The surface covered by the binder was a mostly helical patch on a histidine kinase/HSP90-like ATPase domain-containing protein from Saccharothrix. It mixed leucines, valines and other nonpolar residues with charged and polar side chains and a short stretch of exposed backbone.

Target sequence: MSTVDLPRDGVDLDLPDTPPTPNELLRLVAGTFPGTGDDQLVDVQVVTAQLVGNAYRHALAPRRLRLSRLPDRGLVLVEVDDGSPSLLPVLGRLDTPQHGRGLLMVNRLAVNWGYRPRGDRKTVWAEVRLV

Starting minibinder, 94 residues: SEKVDRIVEELERRFDEGLDSLEEELEEAVRTIGEEDLDDLAKQLAQYYSLKALKPVKDELTNEEGDEVFDRLFEHFYERLAARLQEIYERLSQ

Backbone model:
């Protein structure tokens, strides 16, 4: 049973060992926020695909995706957990090759983004404006 | 299928026609990386443009058709972007 029918709370789901396709993620985001126009969700869809893809390319299982609306701020929070708390090259925090590799589009599209390690895991997150 | 082929061919054509208009954005992106990162940049941009192109047509497609459209757009956009990013890098280097 899918949990993608949560329009008020977003979605919170375990990601499978086989990565979701970008088309599947595009549809998941659209289904999570059905009252939001397609043109307003493009940045959320791209950021979600980039963060999820990064977790499969550069980190270990278990992986988890959360999407939630921050209604007072007009933002969507995209969070991806993975089993790799390492700080190196998961997210670019700077505009240099050693820090920006792999996440240039997240840096361009998100209002803010980063990561937080939590024991043997980390959460990579981004706040994306609904425009 | 014939539907998927028509959609892919039209979206590839629009991308090719618009590629020169991306020059400034691509140049800015290249300035922030080294040559060893050009391929990863090309892949990230290809994914971005492929999702943007797929989005308006997604409801005309089954999930399987959407996967095929995405994969074909990604391959085409990646080829064009990788070549253009290399050209930009060489120009900025001398």
């Amino acid at each position: 049973m899918s949990t993608v029918d949560l329009p008020r709370d977003g979605v919170d789901l375990d990601l499978p060992d086989t990565p979701p396709t970008p088309n599947e993620l595009l549809r998941l985001v659209a289904g999570t926020f059905p009252g939001t126009g397609d043109d307003q969700l493009v940045d959320v869809q791209v950021v979600t695909a980039q963060l999820v893809g990064n977790a499969y390319r550069h980190a270990l299982a278990p992986r988890r995706l959360r999407l939630s609306r921050l209604p007072d701020r007009g933002l969507v929070l995209v969070e991806v957990d993975d089993g790799s708390p390492s700080l190196l090259p998961v997210l670019g925090r700077l505009d240099t090759p050693q820090h920006g590799r792999g996440l240039l589009m997240v840096n361009r599209l998100a209002v803010n983004w980063g990561y937080r390690p939590r024991g043997d895991r980390k959460t990579v997150w981004a706040e994306v404006r609904l425009v | 299928s014939e539907k998927v082929d028509r959609i892919v061919e039209e979206l590839e054509r629009r991308f090719d026609e618009g590629l020169d208009s991306l020059e400034e954005e691509l140049e800015e992106a290249v300035r922030t990386i080294g040559e060893e990162d050009l391929d990863d940049l090309a892949k990230q941009l290809a994914q971005y443009y492929s999702l943007k192109a797929l989005k308006p047509v997604k409801d005309e497609l089954t999930n399987e058709e959407g996967d095929e459209v995405f994969d074909r757009l990604f391959e085409h956009f990646y080829e064009r972007l990788a070549a253009r990013l290399q050209e930009i890098y060489e120009r900025l280097s001398q």

The binder's second helix ran from target R101 and L104, past V46 and L26, to D38. The following loop and third helix lay against target T21, P22, N23 and R27. All structures and changes in binding described here came from computation, not experiment. Each step made one substitution in the incumbent, the best design up to that point.

## Step 1: Q44M

Q44M, in the second helix, made the modelled interaction far weaker and was not kept. The glutamine had packed against target G102 and hydrogen-bonded to the backbone of L103 and L104. Methionine has no amide to make those bonds, which probably cost the binder an anchor. The variant could not be placed reliably on the target, so its own contacts remained unknown.

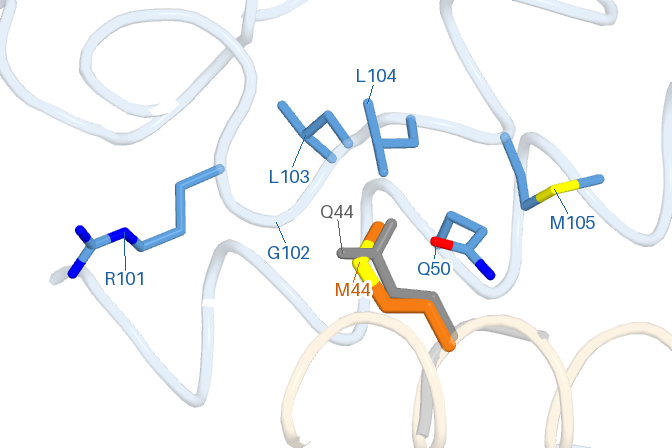
Q44M laid onto the earlier design's pose near target G102, L103 and L104, with the old side chain gray, the new one orange and target residues blue. In every panel, a dashed line is a polar contact in that particular model; only those that persist from model to model count as bonds in the text.

## Step 2: D40E

With D40E, one turn earlier in the helix, the predicted interaction grew stronger, and the variant became the incumbent. Aspartate had hydrogen-bonded to the backbone of target G102. Glutamate instead lay against target R101, while binder Q44 gained a bond to that arginine's backbone. The extra methylene may have let the same negative charge fit better beside this loop.

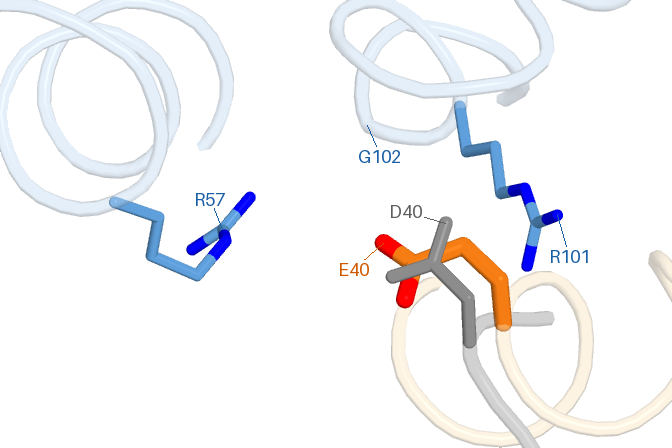
D40E beside target R101 and G102.

## Step 3: K58N

K58N, near the end of the second helix, strengthened the computed interaction and was carried forward. Lysine had formed a salt bridge with target D38. Asparagine gave that up, kept the contact with target L26 and the bond from its own backbone to R27, and added packing and a side-chain hydrogen bond to R27. A short, neutral amide plausibly suited this arginine better than another positive charge did.

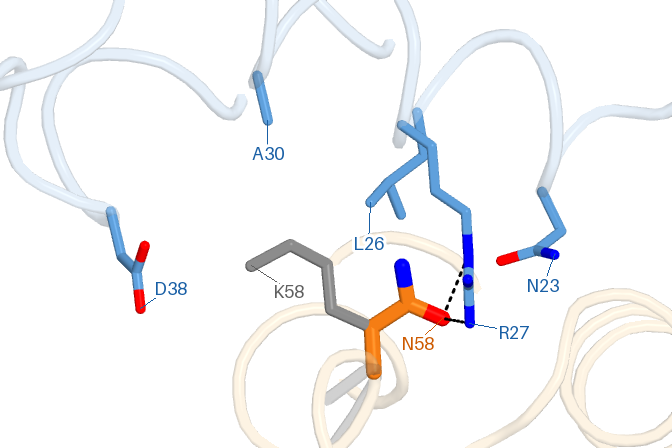
K58N among target L26, R27 and D38.

## Step 4: T62M

The modelled interaction became much weaker with T62M, in the loop after the second helix, so threonine stayed. Its backbone had hydrogen-bonded to target R27, whereas methionine only grazed that residue. Because the lost bond came from the main chain, the substitution may have acted by changing the loop's shape.

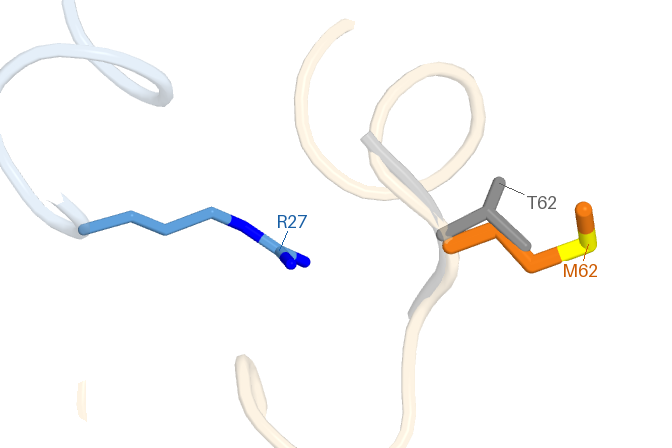
T62M next to target R27.

## Step 5: L51F

L51F, in the second helix, gave a stronger predicted interaction and joined D40E and K58N in the incumbent. Leucine had rested on target P22, L26 and V46. Phenylalanine kept the first two and reached Q45 and A49 in place of V46, suggesting that the ring filled this largely nonpolar space more fully.

Elsewhere, binder K52 gained a salt bridge to target D39, and binder N58 and N63 gained hydrogen bonds to target N23. A few packing contacts disappeared, including that of binder L41 with target L104.

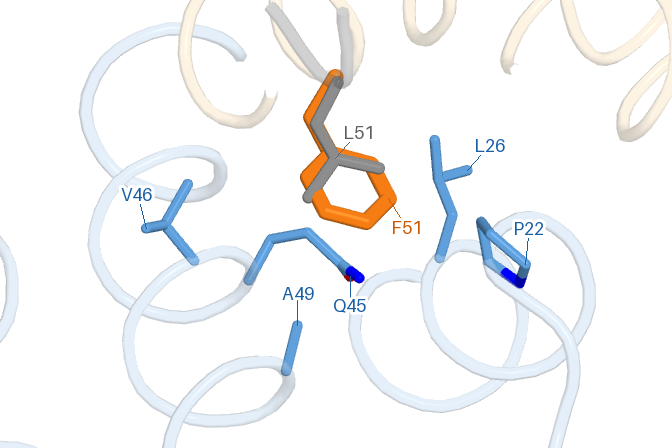
L51F with target P22, L26, Q45, V46 and A49.

## Step 6: N58K

Restoring lysine through N58K weakened the modelled interaction, and N58 was retained. Lysine touched target L26 and A30 and kept the backbone bond to R27, but lacked asparagine's side-chain bonds to N23 and R27. The salt bridges from binder K52 and K55 also vanished. As in step 3, the short amide seemed the better partner for this polar edge.

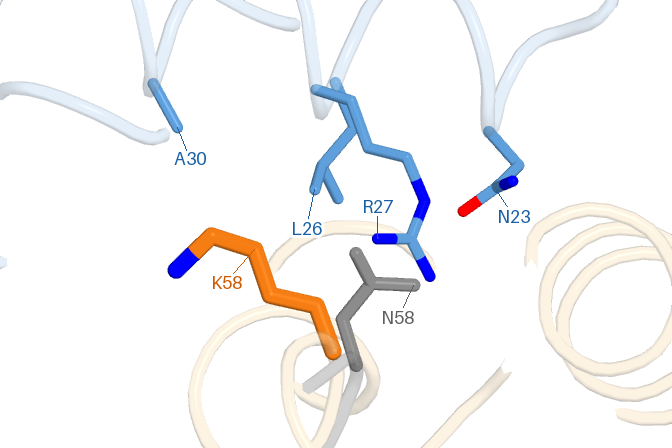
N58K near target N23, L26, R27 and A30.

## Step 7: K55A

K55A, in the second helix, left the computed interaction about as strong as before, and the incumbent stood. Alanine still touched target D38 but lost lysine's salt bridge to it and the contact with target L26. Binder L41, F51 and N58 picked up packing contacts while several polar links dropped away. Either the salt bridge contributed little or these shifts offset its loss.

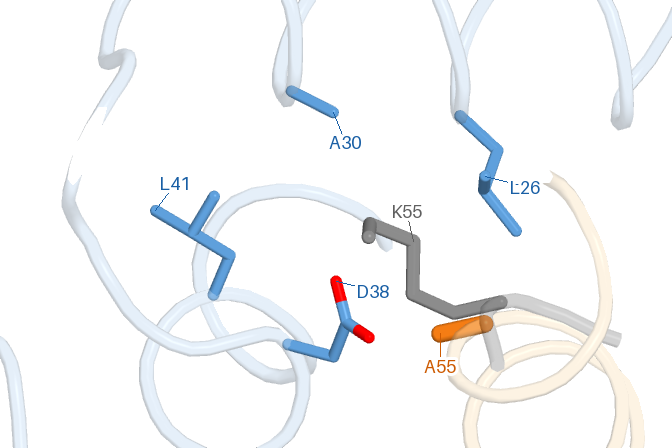
K55A facing target L26 and D38.

## Step 8: N63L

Predicted binding hardly changed with N63L, at the start of the third helix, and the substitution was not adopted. Asparagine had hydrogen-bonded to target N23 and R27. Leucine lay against both and against target E24, and its backbone bonded to N23, while binder N58 lost its bonds to R27. Added packing may have balanced the missing hydrogen bonds.

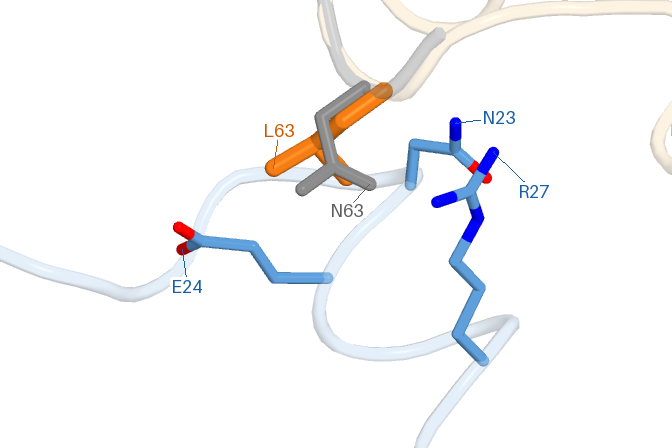
N63L alongside target N23, E24 and R27.

## Step 9: G66Q

G66Q, in the third helix, sharply weakened the modelled interaction and was discarded. Glycine had only brushed target N23, whereas glutamine bonded to it through the backbone and to target R27 through the side chain. However, binder L54 and K55 lost contact with target L26, and binder N58 lost its bond to N23. With other contacts also gained, these changes did not clearly explain so large a drop, though the added bulk may have displaced neighbouring residues.

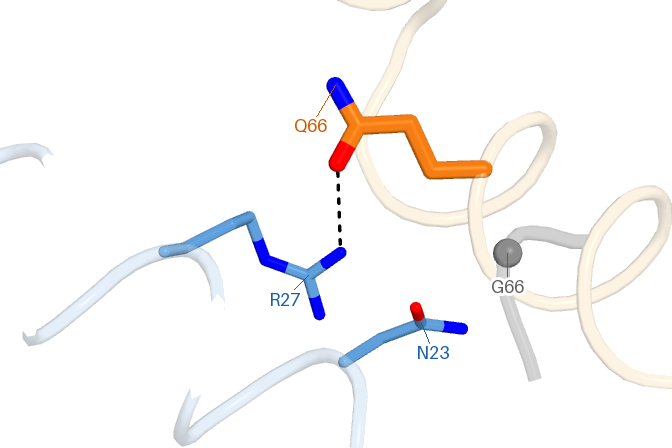
G66Q beside target N23 and R27.

## Step 10: D37M

After D37M, early in the second helix, the predicted interaction was essentially unchanged, so aspartate remained. Although D37 had paired with target R101 in the starting design, in the incumbent it merely skimmed target L104. Methionine settled against R101 without altering other contacts, which suggested that this peripheral position mattered little.

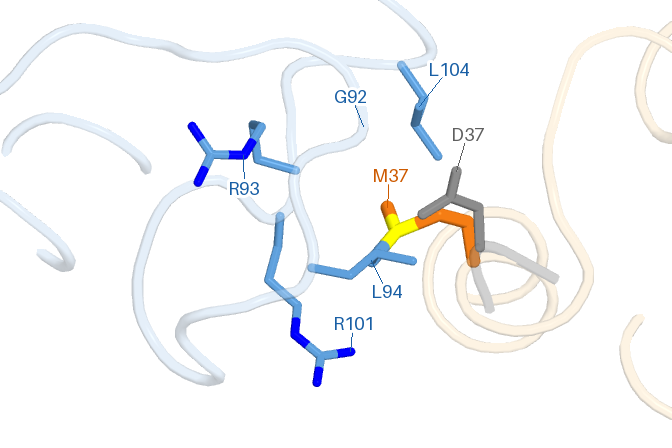
D37M near target R101 and L104.

## Step 11: K55R

K55R made the computed interaction neither clearly stronger nor weaker and was not kept. Arginine preserved lysine's salt bridge to target D38 and its packing against L26 and D38, and it also reached target L41. Taken with the alanine result, this implied that position 55 tolerated quite different side chains.

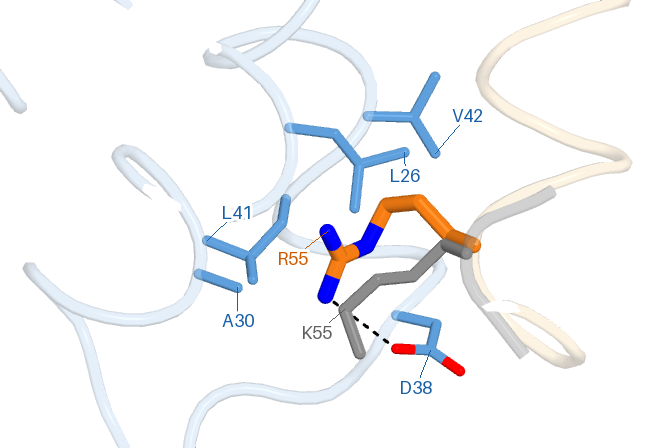
K55R with target L26, D38 and L41.

## Step 12: E28I

The modelled interaction held steady with E28I, in the first helix, leaving the incumbent in place. Glutamate had made only marginal contact with target R108, and isoleucine had no consistent partner. Binder E40, L41 and F51 gained packing contacts, but position 28 itself appeared too far from the interface to contribute.

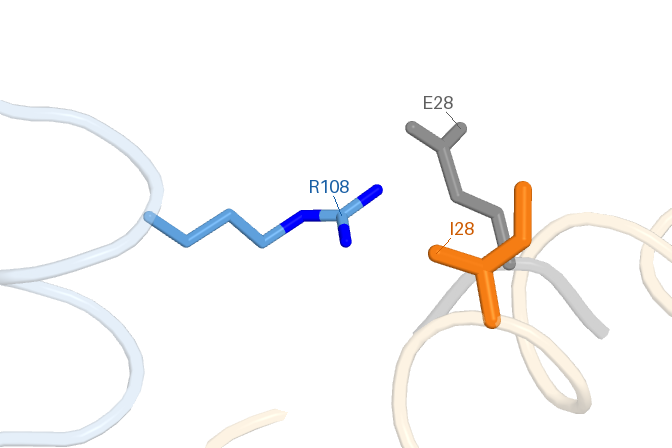
E28I and target R108.

## Step 13: N58Q

N58Q produced a weaker predicted interaction, and asparagine again stayed. Glutamine leaned on target L26 and R27 and retained the backbone bond to R27, but made neither of asparagine's side-chain bonds. Binder N63 also lost its bond to target N23. Since glutamine offers the same amide one methylene farther out, length apparently mattered here as well as chemistry.

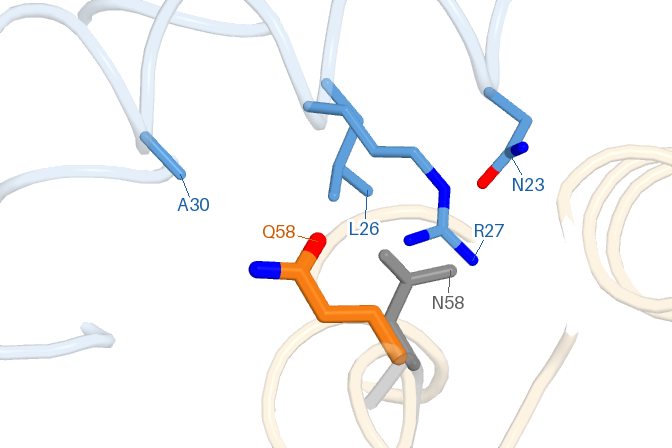
N58Q among target N23, L26 and R27.

## Step 14: D67T

With D67T, in the third helix, the computed interaction became far weaker, and the variant was dropped. Aspartate had fitted against target T21 and N23, hydrogen-bonding to T21 and to the backbone of N23. Threonine scarcely reached either, and binder N58 lost a bond to target R27. These aspartate bonds lay at the start of a target helix, where free backbone NH groups commonly favor a carboxylate, so threonine was probably a poor replacement.

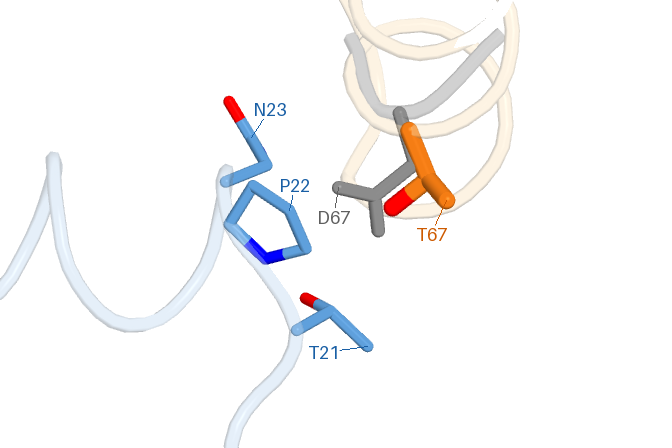
D67T next to target T21, P22 and N23.

## Step 15: E40D

The reversal E40D left predicted binding about level, so glutamate was retained. In the incumbent, E40 rested against target L104, whereas aspartate hydrogen-bonded to the backbone of target R101. The advantage of glutamate in step 2 was no longer evident, perhaps because the substitutions at positions 51 and 58 had altered how the helix sat.

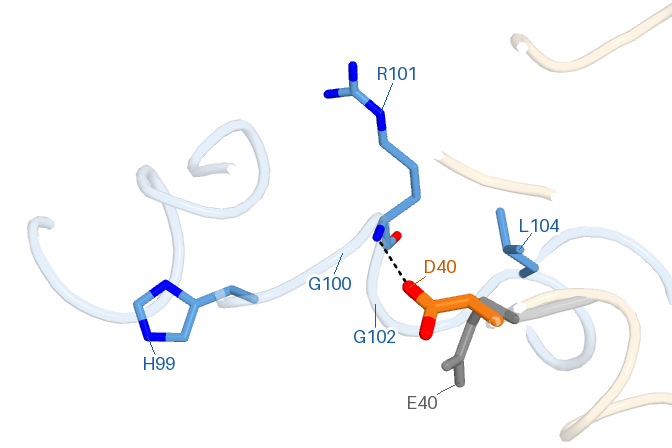
E40D near target R101, G102 and L104.

## Step 16: D67L

D67L greatly weakened the modelled interaction and was rejected. Leucine touched target T21 and bonded to N23 through its own backbone, but its side chain could not replace aspartate's hydrogen bonds. Packing also shifted along the second helix, where binder F51 lost target L26 and gained V46. Both replacements at position 67 thus pointed to a need for the carboxylate's bonds.

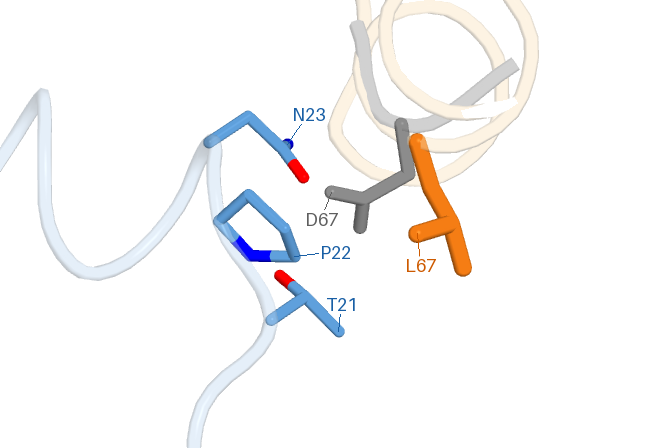
D67L beside target T21, P22 and N23.

## What the target wanted from a binder

The best design overall was the incumbent from step 5, carrying D40E, L51F and K58N. Its interface was confidently modelled, and its predicted interaction was far stronger than that of the start.

Final sequence: SEKVDRIVEELERRFDEGLDSLEEELEEAVRTIGEEDLDELAKQLAQYYSFKALKPVNDELTNEEGDEVFDRLFEHFYERLAARLQEIYERLSQ

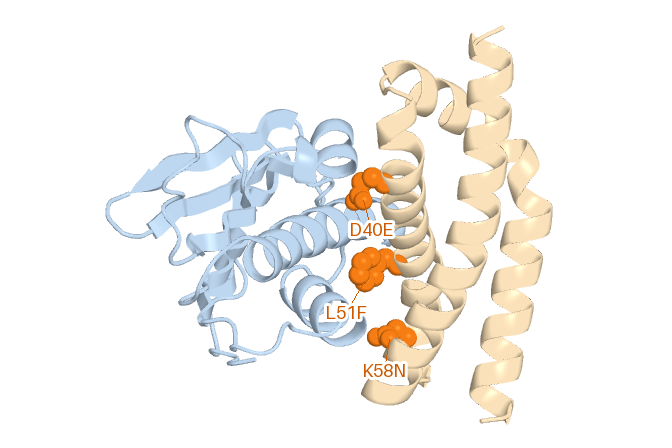
The final complex, with the target pale blue, the binder pale orange and the side chains that differ from the start as orange spheres.

The predictions favored a nonpolar centre flanked by closely fitted polar groups. At binder position 51, phenylalanine was preferred to leucine against target P22, L26, Q45 and A49. Nearby, binder Y48 covered target V42, V46, M105 and L109, although it was never varied. On one side, the favored residue was glutamine at 44, bonding to the target backbone around L104. On the other, they were asparagine at 58, for target N23 and R27, and aspartate at 67, for target T21 and the backbone of N23.

Either acidic residue served at binder position 40 in the final setting, and positions 28, 37, 55 and 63 tolerated the substitutions tried. The predictions argued against methionine at 44, longer side chains at 58, and threonine or leucine at 67. They also favored keeping binder T62 and G66, where larger replacements were costly even when they made new contacts.